The starting design is a 93-residue helical minibinder that rests its first two helices and nearby loops against its target, mobility group protein 1B-like from the obscura subgroup.

Target sequence, possibly one domain of the protein: MPPRPKRSASSFMLWLNTKGRGYIKQQHPGYSITQVGRREEEIWRKMGENEKDKWKSQASLAMINYKRKMGIFISKYRRLHYQYSKSQFNVQ

Starting design: MTKEELLKLIKEFLKENSKEAIPSIKQMHKEYASQYPKSSPGYKEIAKEMRDRVDDFIDVLFSITKNNKKLRPVAEELKKQIIEEFRKLLKSS

In silico complex, binder last:
Amino acid sequence: MPPRPKRSASSFMLWLNTKGRGYIKQQHPGYSITQVGRREEEIWRKMGENEKDKWKSQASLAMINYKRKMGIFISKYRRLHYQYSKSQFNVQ
Amino acid sequence: MTKEELLKLIKEFLKENSKEAIPSIKQMHKEYASQYPKSSPGYKEIAKEMRDRVDDFIDVLFSITKNNKKLRPVAEELKKQIIEEFRKLLKSS
């Protein structure tokens, strides 16, 4: 059976994974976990709408792609069940 | 393959796929959510992401078992297990 597609991230989490968290830890290696989190929220909140929209658009496109792959995955399971139901009927 | 053998394979897949759901959500909580106070916008964003992923797991279970009376009880039980573990995770964090 094929592997389940992985769900893509929302815009905030996509930014964190791609740039935000790494940048903050590099600039502030002594920050505690909560200090990093506070800085992440500040940067995201203050981010200009044009830049934030780029992240939102990227996340939206990735989600569309995920939903397409998931539809194919689900269809393969349903087709398999239908195929075996027909096969058992035809064997008689 | 008989119908009974197919149903057994699909039941086993549903159980195995569901075993992955909670560890992945626990890792997301540990890696992202745990650094924010529960009242903060960051926590709320990550918690929403976690809920959406739990909902997606459940939607897939019911999409795969659609119109199958023998598989629906398996999907219902797995749904209950996933929701309870998610609730425990949010409560204990």

The binder's first helix runs from the target's Y84 and Y77 to its M13 and I33. The following loop meets the target's E40 and E41, and the second helix returns past its F12, R7 and I74. All structures and binding outcomes here are computed, not measured. Edits are always to the binder, and each trial is compared with the best so far, called the working design.

The first trial is S40G/E49L, and here predicted binding falls sharply. The binder's S40 hydrogen-bonds to the target's E41, and its E49 to both the side chain and backbone of the target's S10. Glycine and leucine keep none of these bonds, so either edit could be responsible.

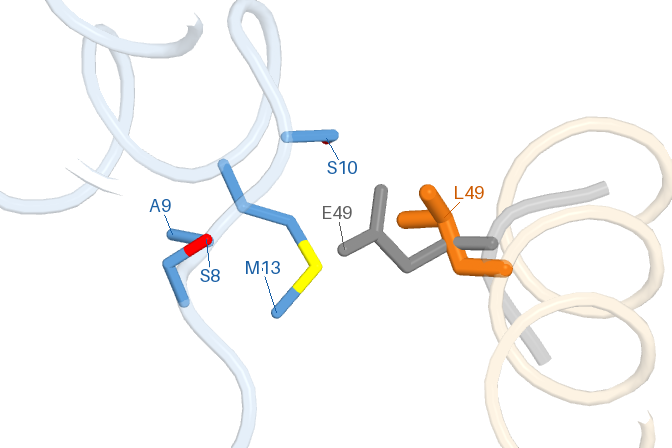
E49L beside the target's S8, A9, S10 and M13, with the old side chain gray, the new one orange and target residues blue. Only one of the repeated predictions is pictured each time, with dashes for its possible hydrogen bonds; the text goes by what most predictions agree on, which may be fewer bonds.

Should E45K/I46Y be adopted, the target is expected to be held far more weakly. Both original side chains lean on the target's F12. Lysine still does, but tyrosine finds no stable contact, and the binder shifts. The ring may be too bulky, though the charge reversal could also matter.

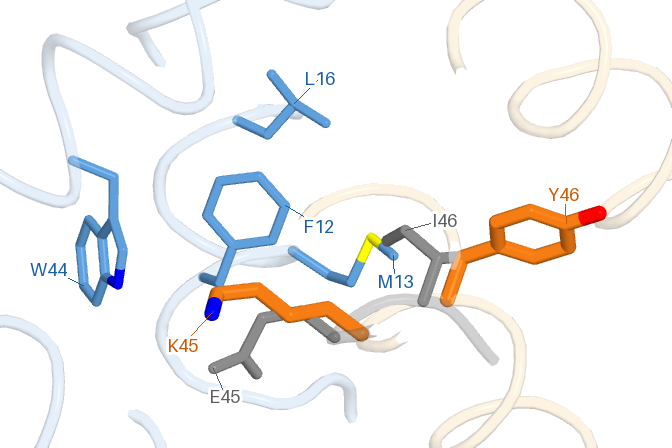
E45K/I46Y with the target's F12, M13, L16 and W44.

Under M1V/D56M, modelled binding is much worse, and no reliable bound arrangement emerges. The binder's M1 only grazes the target, whereas D56 forms salt bridges with the target's R4 and R7 and a hydrogen bond with its Y66. Losing that carboxylate is the likelier cause.

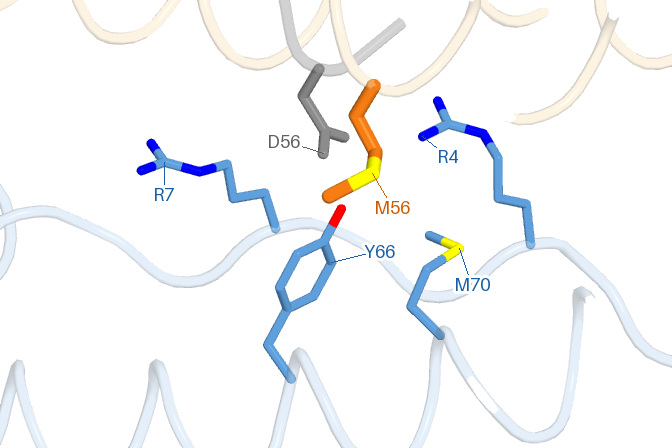
D56M with the target's R4, R7, Y66 and M70.

Next, E4K keeps predicted binding about steady. Neither side chain makes a lasting contact with the target, which probably explains why the charge can flip. The starting design remains the working design.

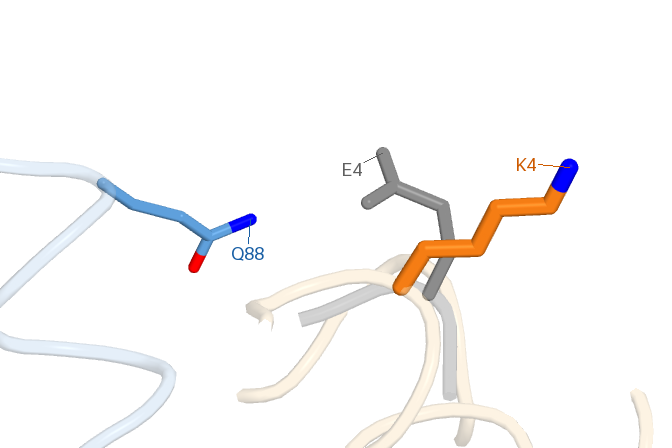
E4K and the target's Q88.

With Q35Y, the target is predicted to be held more tightly. Glutamine touches the target's I33 and hydrogen-bonds to its E40. Tyrosine gives up that bond but spreads across the target's R21, K25, I33, V36 and G37, hydrogen-bonding to K25. A broad ring with a polar tip seems well suited to this mix of greasy and charged side chains. Q35Y joins the working design.

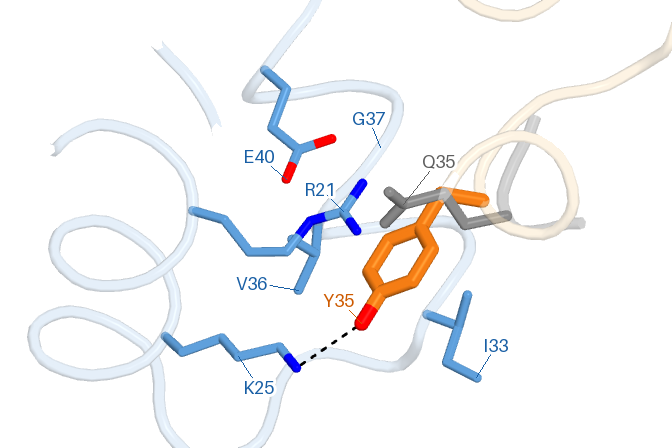
Q35Y among the target's R21, K25, I33, V36, G37 and E40.

Under D56N, computed binding is worse. Asparagine has nearly the shape of aspartate and keeps the hydrogen bond to the target's Y66, but the salt bridges to its R4 and R7 vanish. That points to the negative charge as what matters.

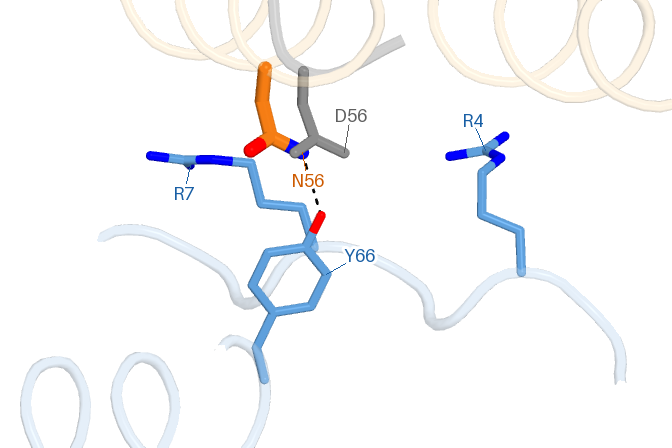
D56N with the target's R4, R7 and Y66.

In the N17E/N68D trial, predicted binding hardly moves. The binder's position 17 trades a hydrogen bond with the target's R4 for a salt bridge, while position 68 loses its hydrogen bond to the target's H81. The effects may cancel, or both may be small.

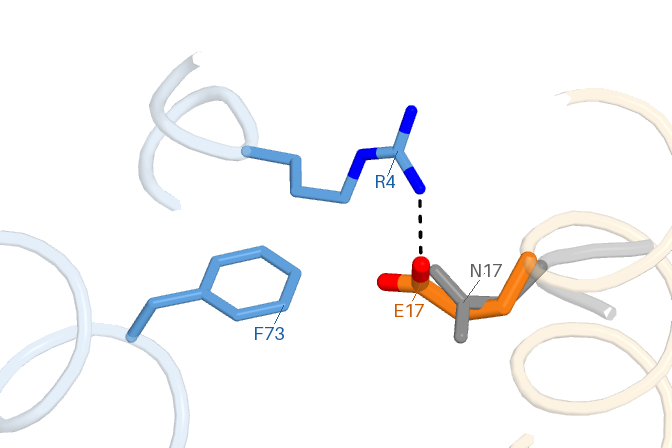
N17E near the target's R4 and F73.

Should N68D be adopted alone, the target is expected to be held about as tightly. Aspartate only brushes the target's H81, Y84 and Q88, so asparagine's bond to H81 looks dispensable. The edit is not kept.

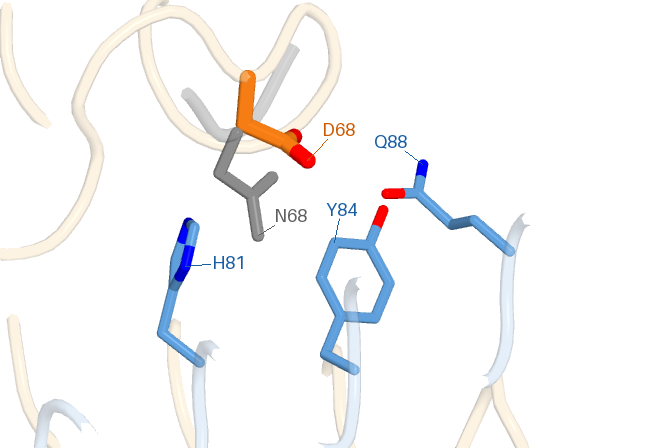
N68D near the target's H81, Y84 and Q88.

Under F13Y/D56M, predicted binding is far worse. At binder position 13, tyrosine stays against the target's Y77 but exchanges its F73 for its M1. Methionine at 56 touches the target's Y66 without any salt bridge or hydrogen bond. This fits the other losses at 56, although F13Y may contribute.

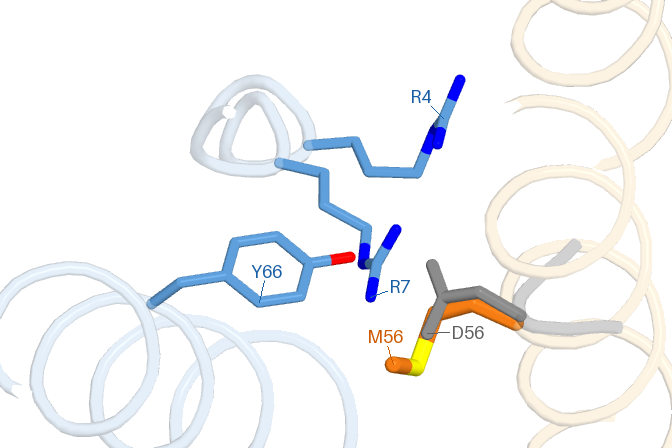
D56M beside the target's R4, R7 and Y66.

Here M1R/K66V leaves modelled binding essentially level. Position 1 has almost no contact before or after. Valine replaces a lysine close to the target's similarly charged R78 and settles against that arginine, but removing the apparent repulsion brings no net gain in this pair.

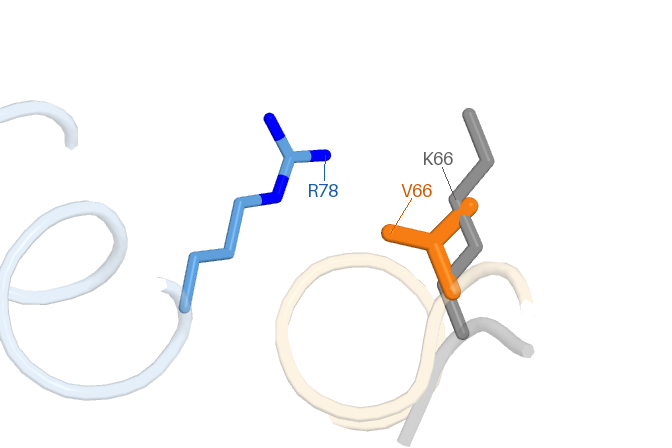
K66V and the target's R78.

Should Y32I/Y35E be adopted, the predicted hold on the target is far weaker, with no dependable placement of the binder. The binder's Y32 lies against the target's M13 and hydrogen-bonds to its N17, while Y35 covers the patch around its I33. Removing both rings probably strips away too much contact.

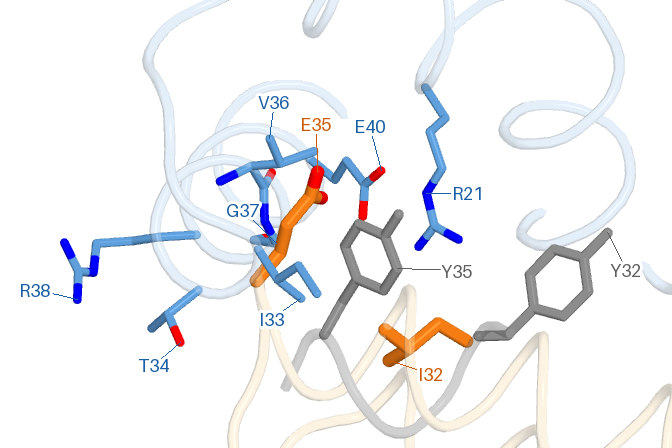
Y32I/Y35E laid onto the working design's pose, with the target's R21, I33, V36, G37 and E40.

Under E49Q, computed binding is worse. Glutamine still reaches the target's S10 and M13, but loses its A9 and both hydrogen bonds to S10. As with leucine earlier, filling the space seems insufficient. A carboxylate is probably the better acceptor for this serine and its backbone.

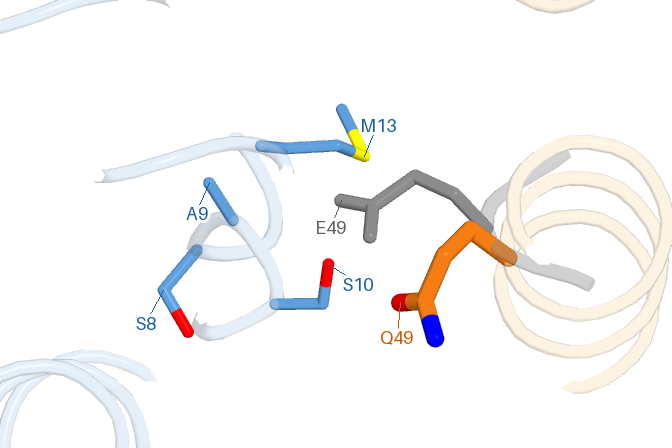
E49Q with the target's S8, A9, S10 and M13.

Next, V60L holds predicted binding about steady. Leucine keeps contact with the target's R4 and I74 and swaps its M70 for its F73, apparently an even trade between hydrophobic neighbours. Valine stays.

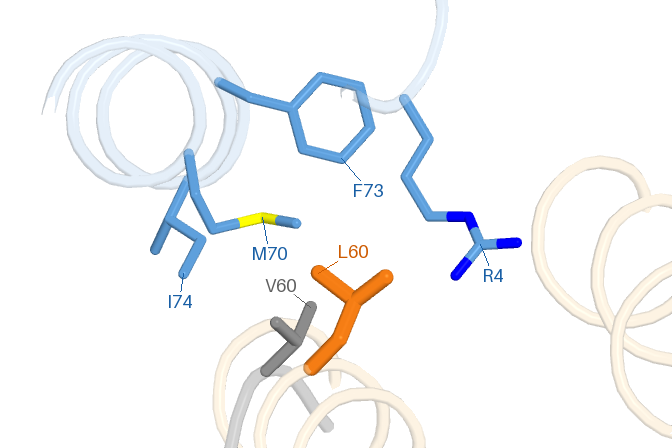
V60L among the target's R4, M70, F73 and I74.

With E31Y/Y35G, the target is expected to be held much more weakly. Glycine abandons the contacts of the binder's Y35, and the binder changes position. Residue 31, whose backbone had bonded to the target's R21, now meets its F12 and E41. Losing the ring at 35 is a plausible cause, but the edits cannot be separated.

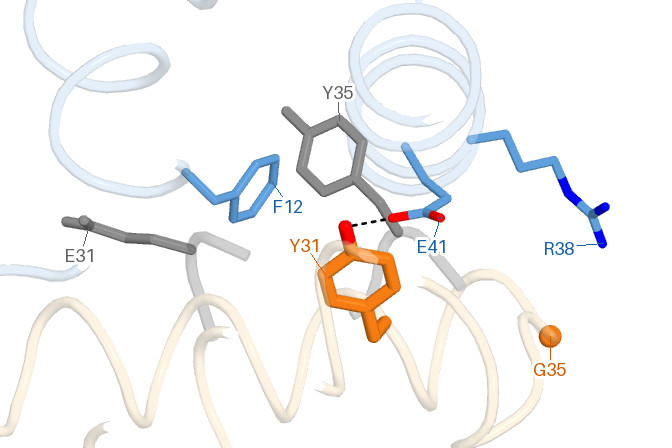
E31Y/Y35G, with the old binder laid onto the new pose, near the target's F12, R38 and E41.

Under N17E alone, modelled binding is about the same. A salt bridge again replaces the hydrogen bond to the target's R4, and the binder's F57 again loses touch with that arginine, perhaps offsetting any benefit.

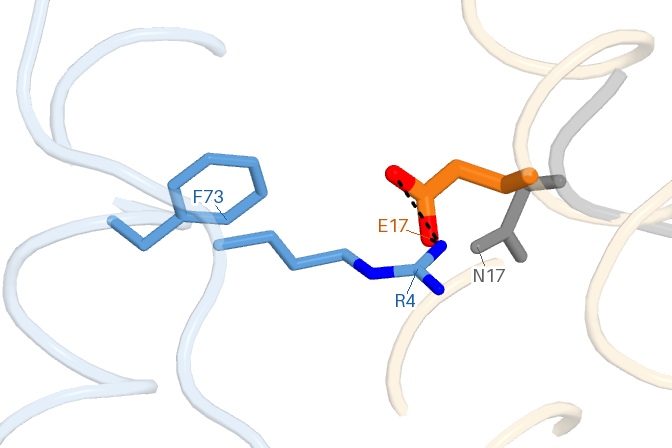
N17E with the target's R4 and F73.

Here L6Y/D52E keeps predicted binding roughly unchanged. Tyrosine retains the target's Y84, leaves its L80 and hydrogen-bonds to its H81, while the binder's I10 loses contact with that histidine. Either acid at 52 just skims the target's R7. Neither edit is kept.

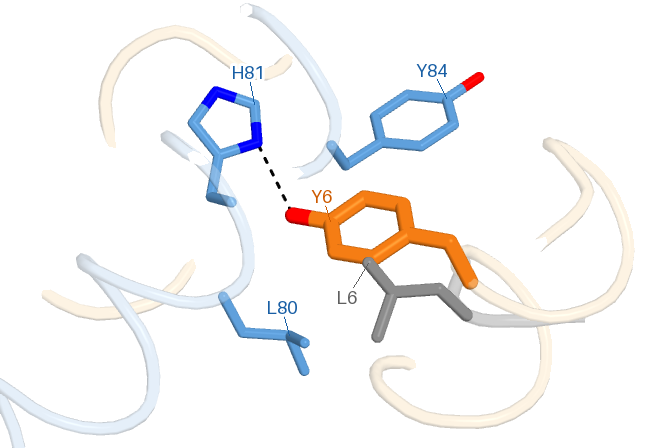
L6Y with the target's L80, H81 and Y84.

Should Y32R/S40G be adopted, the target is predicted to be held more weakly. Arginine keeps contact with the target's M13 but not its N17, and glycine drops the hydrogen bond to its E41. Each edit removes a polar link, so both may contribute.

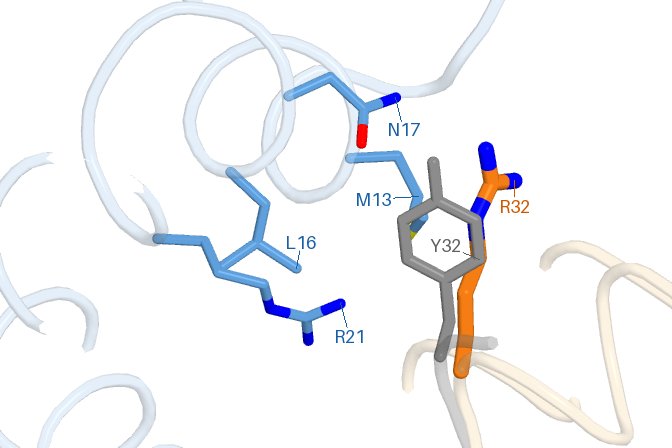
Y32R with the target's M13, L16, N17 and R21.

Under I64L/N67D, computed binding is better. Isoleucine touches only the target's Y77, whereas leucine also reaches its F73 and I74. Branching farther from the backbone may help it fit this hydrophobic patch. Aspartate at 67 comes just within reach of the target's R78, where asparagine had no stable contact, and its charge may help too. Neither is tested alone, and both enter the working design.

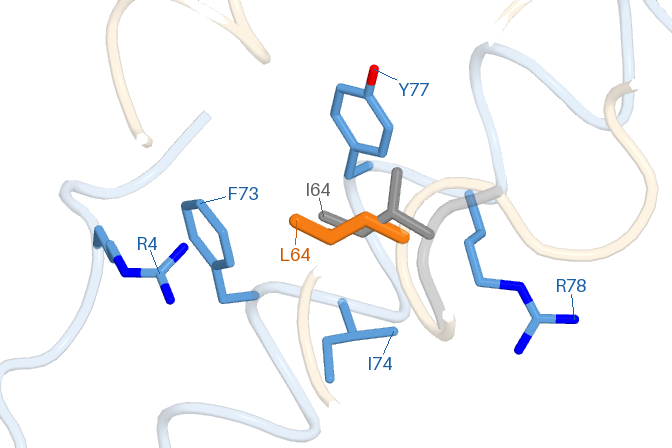
I64L among the target's R4, F73, I74, Y77 and R78.

Here E45A leaves predicted binding about steady. Alanine touches the target's F12 just as glutamate does, suggesting that this contact needs little of the side chain. The working design keeps glutamate.

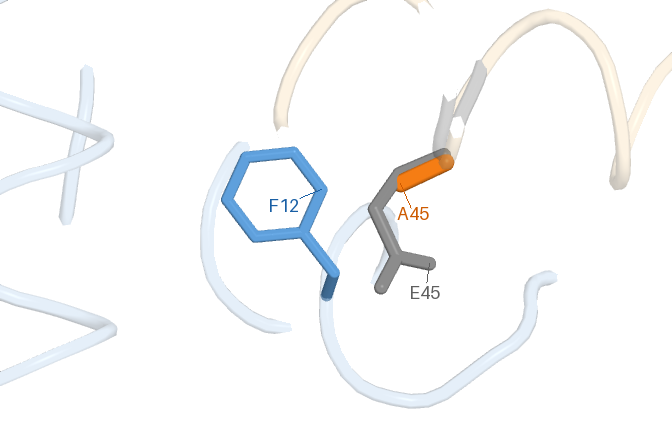
E45A and the target's F12.

The best design overall is Q35Y/I64L/N67D. Its interface is modelled with confidence, and it is predicted to bind far better than the start.

Final design: MTKEELLKLIKEFLKENSKEAIPSIKQMHKEYASYYPKSSPGYKEIAKEMRDRVDDFIDVLFSLTKDNKKLRPVAEELKKQIIEEFRKLLKSS

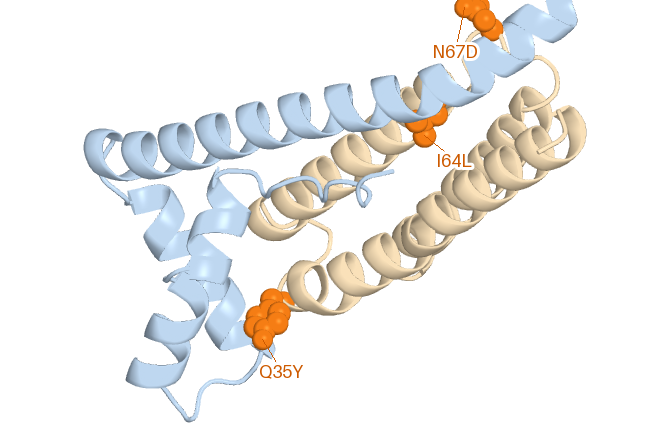
The whole final complex, with the target pale blue, the binder pale orange and the side chains that differ from the start as orange spheres.

For this target, the predictions favor a binder that covers two largely hydrophobic patches and keeps specific acids between them. At one end, they favor tyrosine at binder position 35, spread over the target's R21, K25, I33, V36 and G37. At the other, they favor leucine at 64 against the target's F73, I74 and Y77, paired with aspartate at 67 near its R78. In between, they favor aspartate at 56 for the target's R7 and Y66, and glutamate at 49 for its S10. Even the matching amides lower predicted binding at those two positions.

Evidence from paired edits also supports keeping the binder's F13, Y32, S40 and I46, though less firmly. Positions 1, 4, 6, 17, 52, 60, 66 and 68 accept certain substitutions with little predicted change, as does 45 with alanine, and a new salt bridge or hydrogen bond is not automatically a gain. The main things to avoid are neutralizing 49 or 56, removing the rings at 32 and 35, and combining lysine at 45 with tyrosine at 46 beside the target's F12.